# Nanobody variants against a DUF2487 family protein

The target, a DUF2487 family protein from Ignavibacteriota: MFEYPQTPLWKKLGIKEESVLMLVNPPENFIIDLGELPVGVSIQDNNAEFYDIAILFVENLDQLYEQFPSLTALIKPKNRLWVAWYKQSANIPTDVKFEKVQPLGLAEGLTDNKICALNNIWTALQFVIPVAKRKNYR

The starting nanobody, numbered sequentially along its chain: DVQLQESGGGLVQAGGSLRLSCAASGSIDSFIAIGWWRQAPGKEREFVARILLRDNIKLADSVKGRFTISIDSAENTLALQMNRLKPEDTAVYYCFALLDKLYWGQGTQVTVSS

Here is the predicted structure of the unmutated complex.
């Protein structure tokens, strides 16, 4: 816990000016945890048909399996899709863990990019489309 | 451990069809996901198609309308029907399955000539 992030949470999440941020099942205080967002950021729920960054909060595997595919269906090459679950240190019962989340993202055709603690309760794994790597390869 | 064995690869002319099969040692009905990735020479692996929870199908945009993915529960096999094949479909095709972890087959070569 000594490695306090120097970078604001919104920046670690990849949020930029004018980003469309989709939050699915966010905890009550999450917007407070984000702090002051860059100019022009809009926050949407899962009724939107587009996101630059999405964060899906899941309390159990049933929610993950039910909701993750609808977000992966919307993902575009520069988008970032986070899946958030309870940290083990939060002592909240859950069947969601990295070993369930990471392979599911691969099975959806995505690749995991980085992991980030959101706060003392939640951790998240970022998924992206591998097309960015293919584009650079050309 | 789940073992996956692909078959049905080969050489075909552009516009032709192939049907790939993947036999699994474990019950396919118990898998969270099962599907196909491919890798062309000098390129990274590319998602092709998967079935999630036995009935939720996702296809890569590059193969929609040309490829069909299905499970044969009686034979415990996954199939990929590939129609209107193009030279850019040339790759080693890998079957994968998600259960407790992600399992991969050894791959089968598909070559589409002009």
């Amino acid at each position: 816990m000594f490695e306090y992030p120097q970078t604001p949470l919104w920046k670690k999440l990849g949020i930029k000016e004018e980003s469309v941020l989709m939050l699915v099942n966010p905890p009550e205080n999450f917007i407070i945890d984000l702090g002051e967002l860059p100019v022009g950021v809009s926050i949407q729920d899962n009724n939107a048909e587009f996101y630059d960054i999405a964060i899906l909060f899941v309390e159990n595997l049933d929610q993950l399996y039910e909701q993750f595919p609808s977000l992966t269906a919307l993902i575009k090459p520069k988008n970032r899709l986070w899946v958030a679950w309870y940290k083990q240190s939060a002592n909240i019962p859950t069947d969601v863990k990295f070993e369930k989340v990471q392979p599911l993202g691969l099975a959806e055709g995505l690749t995991d990019n980085k992991i980030c603690a959101l706060n003392n309760i939640w951790t998240a794994l970022q998924f992206v489309i591998p097309v960015a790597k293919r584009k650079n390869y050309r | 451990d789940v073992q996956l064995q692909e078959s049905g690869g080969g050489l075909v002319q552009a516009g032709g069809s192939l049907r790939l099969s993947c036999a699994a040692s474990g019950s396919i009905d118990s898998f969270i996901a099962i599907g196909w990735w491919r890798q062309a020479p000098g390129k990274e692996r590319e998602f092709v198609a998967r079935i999630l929870l036995r009935d939720n199908i996702k296809l890569a945009d590059s193969v929609k309308g040309r490829f069909t993915i299905s499970i044969d529960s009686a034979e415990n096999t996954l199939a990929l029907q590939m129609n209107r094949l193009k030279p850019e479909d040339t790759a080693v095709y890998y079957c994968f399955a998600l259960l407790d972890k992600l399992y991969w087959g050894q791959g089968t070569q598909v070559t589409v000539s002009s």

None of these binders has been made or tested, and every structure and binding effect is a prediction.

## Phe31Met/Arg54Val/Asp55Thr

What is your call on Phe31Met/Arg54Val/Asp55Thr: keep, cut or indifferent?

Keep; predicted binding improves, and this variant becomes the working design. Position 31 in CDR1 and positions 54 and 55 in CDR2 make no steady contact with the target before or after, so contacts do not explain the gain.

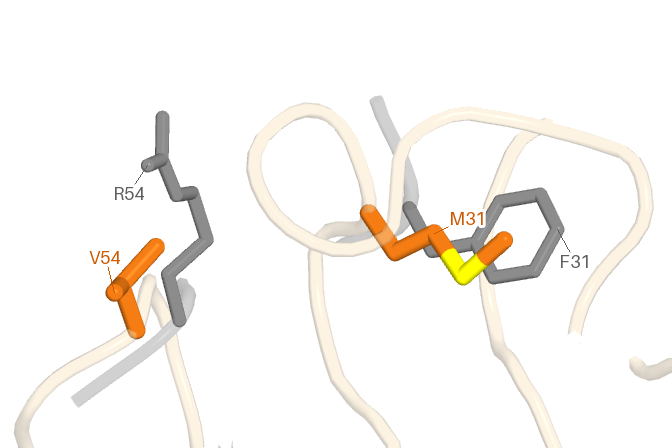
Phe31Met and Arg54Val, with old side chains gray and new ones orange; target residues, blue in close-ups, are too distant to appear here. Each close-up shows one of several predicted models, with close polar atoms joined by dashes; only those that persist from model to model count as bonds in the text.

## Leu52Trp/Leu53Arg

After Leu52Trp/Leu53Arg, does the binder bind more or less avidly?

More avidly, the prediction suggests, so both CDR2 mutations carry forward. Leu52 rested against the target's Pro69. Trp52 also reaches Tyr65, Phe68 and Glu108 and hydrogen-bonds to the Tyr65 backbone. Arg53, like the leucine, grazes Tyr65, and now brushes Glu66 too.

Elsewhere, the binder's Trp37 gains packing and a hydrogen bond with target Leu106, and its Lys58 gains a salt bridge to Glu108, while its Leu98 eases away from Leu104. Tryptophan's broad ring and NH donor probably suit this helical surface, though neither mutation is tried alone.

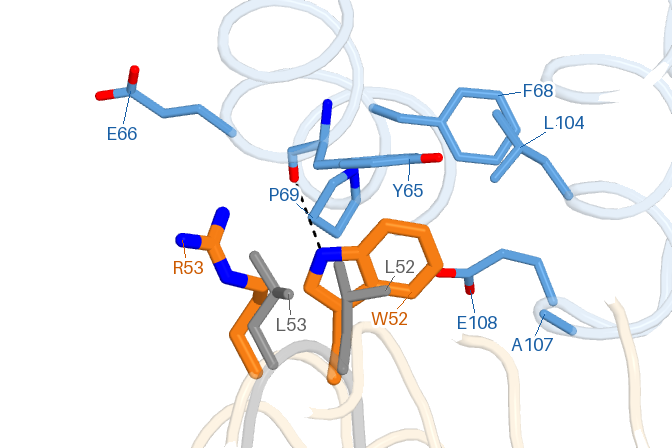
Leu52Trp and Leu53Arg with target Tyr65, Glu66, Phe68, Pro69 and Glu108.

## Ile32Tyr/Asn56Arg/Leu98Arg

For Ile32Tyr/Asn56Arg/Leu98Arg, in which direction does binding move?

Sharply downward in the prediction, so the working design stands. Ile32 in CDR1 lies against target Tyr65, Asn56 in CDR2 skims Pro69, and Leu98 in CDR3 lightly meets Pro103, Leu104 and Ala107. The variant cannot be placed reliably, leaving its contacts unknown. Added bulk, or charge beside nonpolar residues, may be responsible.

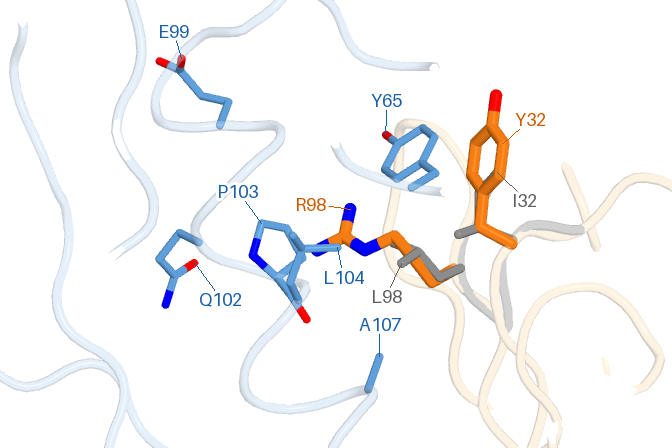
Leu98Arg and Ile32Tyr, overlaid on the earlier pose, with target Tyr65, Pro103, Leu104 and Ala107.

## Phe96Tyr/Leu98Ile/Asp100Arg

Is Phe96Tyr/Leu98Ile/Asp100Arg bad news for binding?

Yes, predicted binding suffers badly, and these CDR3 mutations are dropped. The binder's Phe96 sits against target Ala107, Leu98 borders the same patch, and the Asp100 backbone hydrogen-bonds to target Lys100. No dependable pose emerges. The extra hydroxyl, the shifted branch or a positive charge near that lysine could each contribute.

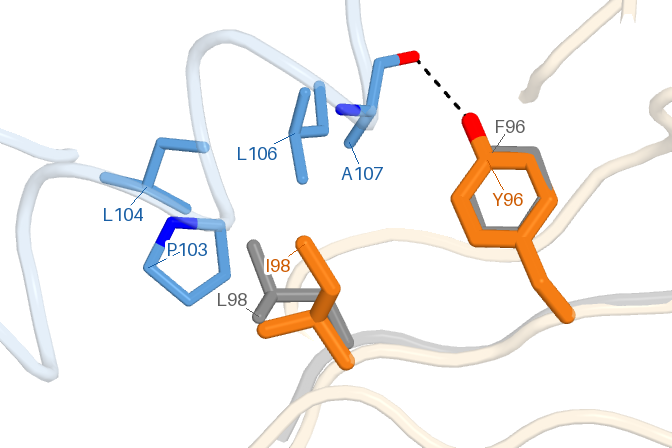
Leu98Ile and Phe96Tyr with target Pro103, Leu104, Leu106 and Ala107.

## Asn56Leu/Leu98Trp

Relative to the working design, is Asn56Leu/Leu98Trp a tighter or looser binder?

Much looser, as modelled, and it is discarded with its pose uncertain. Both original residues touch the target only lightly, Asn56 at Pro69 and Leu98 around Pro103 and Leu104. Light contact need not mean there is room for a larger hydrophobic group.

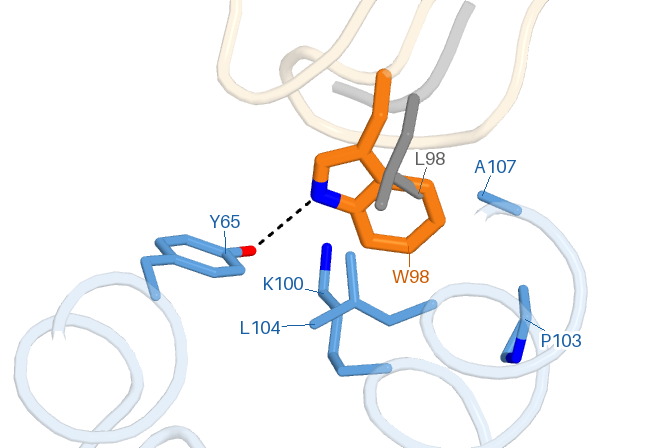
Leu98Trp with target Tyr65, Lys100, Pro103, Leu104 and Ala107.

## Val54Gly/Leu99Ser/Leu102Phe

Does Val54Gly/Leu99Ser/Leu102Phe affect binding?

It seems to: predicted binding improves, and this becomes the working design. In CDR3, Leu102 met target Leu106, whereas Phe102 spreads across Pro103, Leu106 and Ala107. Ser99 gives up a faint touch on Tyr65, and position 54 still has no steady contact. A flat ring covering more of this nonpolar helix face is a plausible cause, although the other mutations may help.

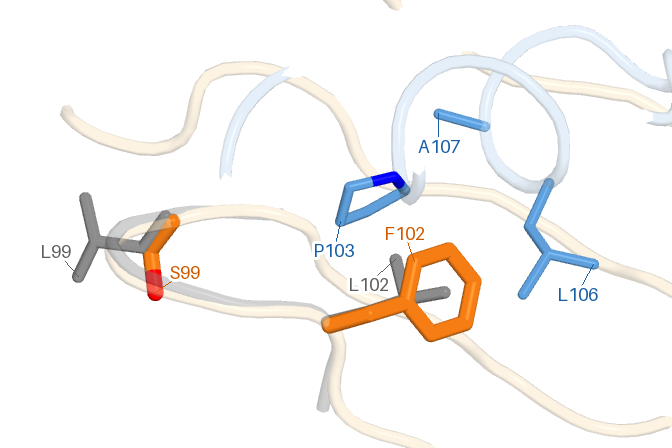
Leu102Phe and Leu99Ser with target Pro103, Leu106 and Ala107.

## Ile32Met/Phe102Gly

Should Ile32Met/Phe102Gly be kept, cut or regarded with indifference?

Cut; predicted binding worsens greatly, with no trustworthy pose. Glycine removes the ring that covered target Pro103, Leu106 and Ala107, while methionine puts a flexible chain where branched Ile32 met Tyr65. Either could cost hydrophobic packing.

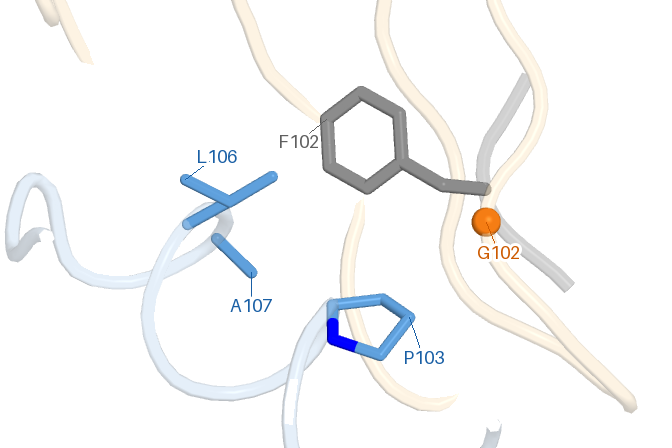
Phe102Gly with target Pro103, Leu106 and Ala107.

## Trp52Phe/Phe102Leu

With Trp52Phe/Phe102Leu, is the target bound more or less avidly?

Far less avidly, by prediction, so the working design stays. Phe52 retains target Tyr65 and Pro69 but loses Phe68, Glu108 and the hydrogen bond, which its ring cannot donate. Leu102 holds Pro103 and Leu106 but not Ala107. The binder's Lys58 loses its salt bridge to Glu108, and Leu98's renewed packing with Leu104 apparently cannot compensate.

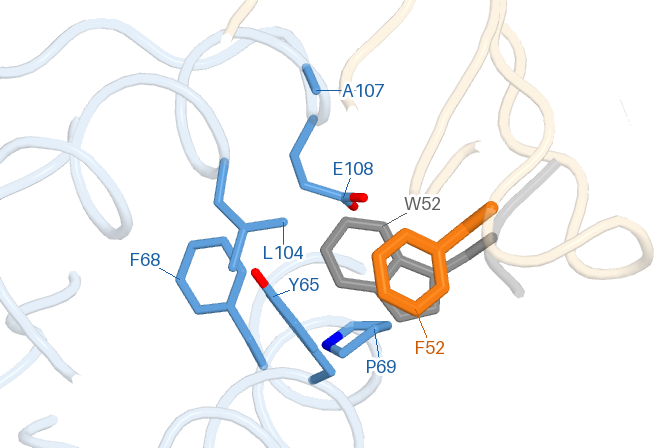
Trp52Phe with target Tyr65, Phe68, Pro69 and Glu108.

## Ala33Ser/Trp52Phe/Phe102Leu

Which way does binding shift with Ala33Ser/Trp52Phe/Phe102Leu?

Downward: predicted binding deteriorates, and the variant is set aside. Ser33 in CDR1 grazes target Ala107, as alanine did. Phe52 suffers the same losses as before, though it and Leu98 now engage Leu104, and Leu102 keeps only Leu106. The Lys58 salt bridge goes, as does Trp37's hold on target Leu106. The decline is milder than without Ala33Ser, which the contacts do not clearly explain.

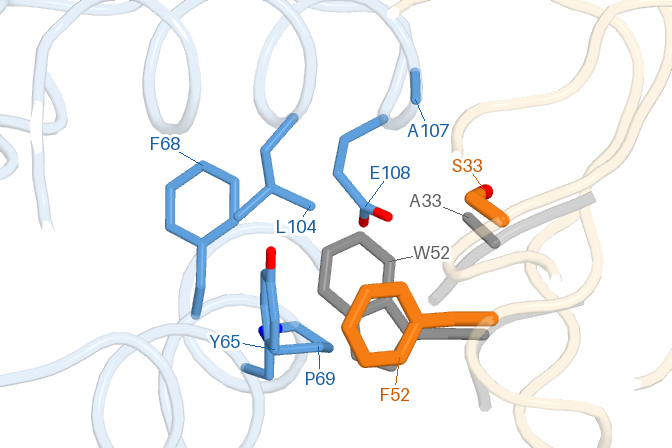
Trp52Phe and Ala33Ser with target Tyr65, Phe68, Pro69, Leu104, Ala107 and Glu108.

## Arg50Ile/Lys58Arg/Leu98Phe

Does Arg50Ile/Lys58Arg/Leu98Phe spell trouble for binding?

Yes, predicted binding falls steeply, and the variant, which has no reliable pose, is dropped. Arg50 and Lys58 in CDR2 both form salt bridges with target Glu108, and Lys58 also hydrogen-bonds to its backbone. Isoleucine cannot pair with that charge, arginine changes position 58's reach, and Phe98 may crowd target Pro103 and Leu104.

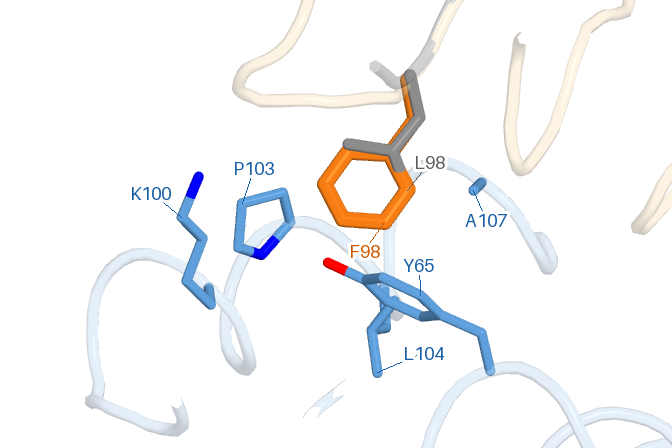
Leu98Phe, overlaid on the earlier pose, with target Pro103, Leu104 and Ala107.

## Ala33Leu/Asn56Ala/Phe96Lys

Is Ala33Leu/Asn56Ala/Phe96Lys tighter or looser than the working design?

It is predicted to be far looser and is not kept; its placement is unresolved. Ala33 and Phe96 both adjoin target Ala107, so leucine adds bulk and lysine adds charge at a small nonpolar spot, probably a poor match. Ala56 shortens a side chain that only skimmed Pro69.

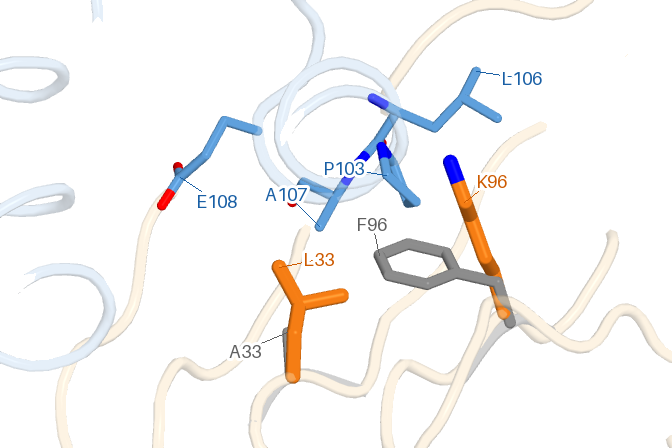
Phe96Lys and Ala33Leu, overlaid on the earlier pose, with target Pro103, Leu106, Ala107 and Glu108.

## Arg50Pro/Arg53Phe

Does Arg50Pro/Arg53Phe change how the binder binds?

It appears to: computed binding weakens drastically, no convincing pose remains, and the working design stands. Proline removes Arg50's charge partnership with target Glu108 and may distort the backbone. Phe53 replaces an arginine that now lies against Tyr65, taking positive charge away from the neighborhood of target Asp62 and Glu66.

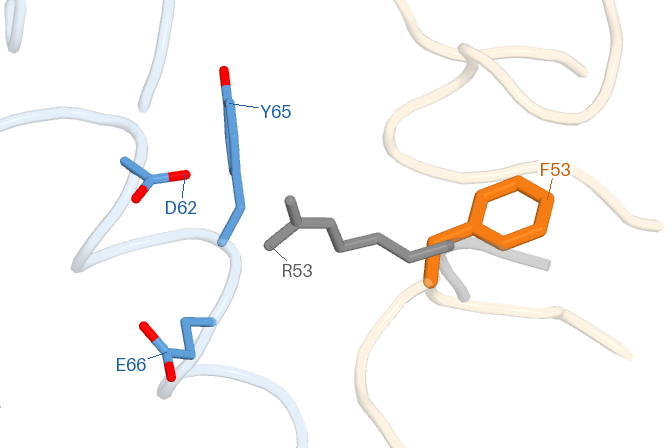
Arg53Phe, overlaid on the earlier pose, with target Asp62, Tyr65 and Glu66.

## Arg50Asn/Lys58Ser/Asp100Asn

Keep, cut or indifferent: where does Arg50Asn/Lys58Ser/Asp100Asn belong?

Cut; predicted binding is far worse, and the pose is uncertain. Short, neutral residues replace both salt-bridge partners of target Glu108, while Asn100 removes a negative charge near target Lys100. Every variant replacing Arg50 fares badly, suggesting that its bridge matters, though each carries other mutations.

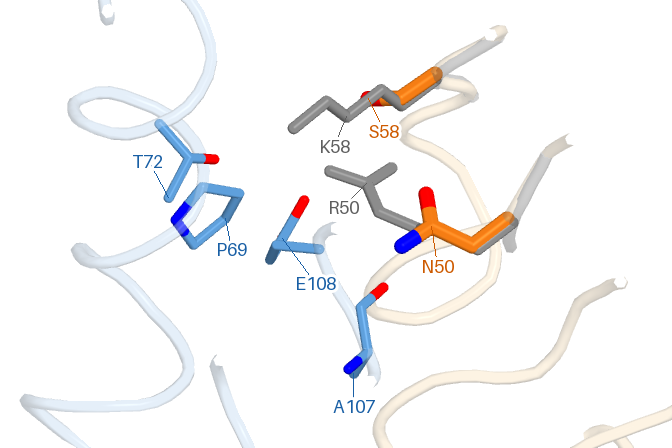
Lys58Ser and Arg50Asn, overlaid on the earlier pose, with target Pro69, Thr72, Ala107 and Glu108.

## Phe96Trp/Asp100Glu

Does Phe96Trp/Asp100Glu make binding more or less avid?

Less avid, according to the prediction, so neither mutation stays. Trp96 still rests against target Ala107, and the Glu100 backbone still hydrogen-bonds to target Lys100. The larger side chains find no new partners, and the contacts leave the decline unexplained.

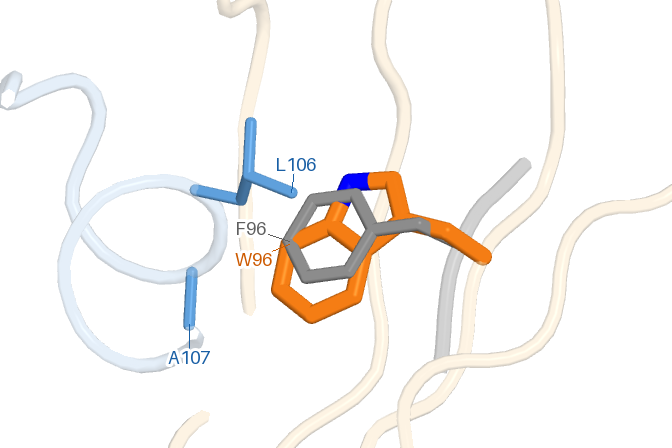
Phe96Trp with target Leu106 and Ala107.

## Ile32Leu/Asp100Leu/Phe102Arg

In which direction does Ile32Leu/Asp100Leu/Phe102Arg take binding?

Steeply downward, as computed, and the variant is dropped without a credible pose. Arg102 brings charge to the position facing target Pro103, Leu106 and Ala107, a likely mismatch. Leu32 reshapes the side chain that met Tyr65, and Leu100 removes the acid near target Lys100.

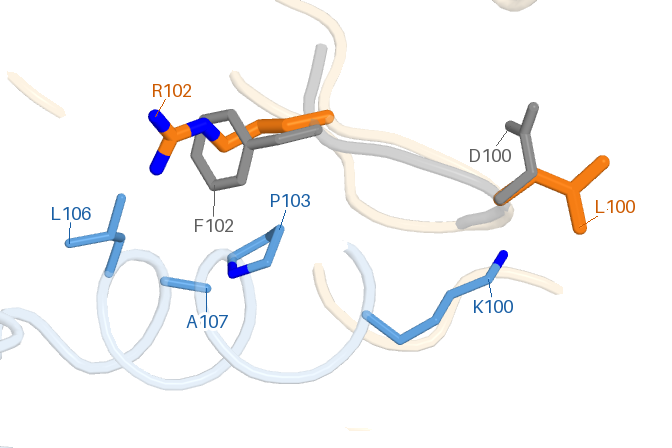
Phe102Arg and Asp100Leu with target Lys100, Pro103, Leu106 and Ala107.

## Ile32Phe/Phe96Met/Phe102Trp

Is Ile32Phe/Phe96Met/Phe102Trp unwelcome news for binding?

Yes, modelled binding suffers severely, the pose is unclear, and the working design is retained. The binder's residues facing target Tyr65, Ala107 and the Pro103–Leu106 patch all stay hydrophobic, but positions 32 and 102 grow and 96 loses its ring. Shape probably matters here as well as hydrophobicity.

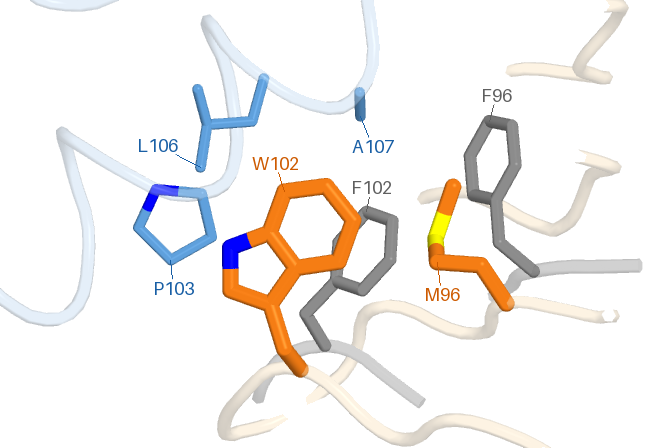
Phe102Trp and Phe96Met with target Pro103, Leu106 and Ala107.

## Arg53Lys/Phe102His

Compared with the working design, does Arg53Lys/Phe102His bind more tightly or more loosely?

Much more loosely, by prediction, so it is discarded; no firm pose is found. Lys53 keeps the charge but lacks the flat guanidinium of the arginine beside target Tyr65. His102 offers a smaller, more polar ring, which may suit target Pro103, Leu106 and Ala107 poorly.

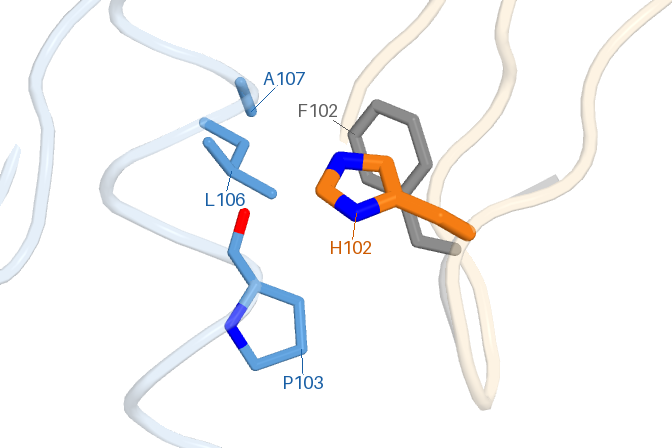
Phe102His with target Pro103, Leu106 and Ala107.

## What the predictions favor

The best design carries Phe31Met/Leu52Trp/Leu53Arg/Arg54Gly/Asp55Thr/Leu99Ser/Leu102Phe. It has a confidently modelled interface and far better predicted binding than the start.

Its sequence: DVQLQESGGGLVQAGGSLRLSCAASGSIDSMIAIGWWRQAPGKEREFVARIWRGTNIKLADSVKGRFTISIDSAENTLALQMNRLKPEDTAVYYCFALSDKFYWGQGTQVTVSS

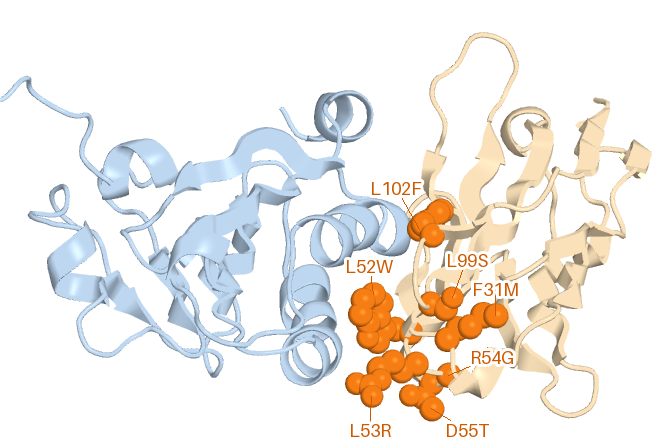
The final complex, with the target pale blue, the binder pale orange and side chains that differ from the start as orange spheres.

The predictions favor tryptophan at binder position 52, spanning target Tyr65, Phe68 and Pro69 and donating a hydrogen bond, with Ile32 and Arg53 also against Tyr65. They favor phenylalanines at 96 and 102 over the nonpolar face formed by target Pro103, Leu106 and Ala107, and the positive charges of Arg50 and Lys58 at target Glu108.

The binder's framework contributes too: Trp37 and Trp104 meet target Leu106, Phe47 meets Glu108 and Gly109, and Glu46 pairs with Lys133. In CDR3, Asp100 holds target Lys100 through its backbone.

Since mutations always come in groups, individual verdicts remain inferences. Still, the predictions argue against removing the charges around target Glu108, putting charged or polar groups at binder positions 96 and 102, shrinking Trp52, or replacing Ile32 or Leu98, even with other hydrophobic residues.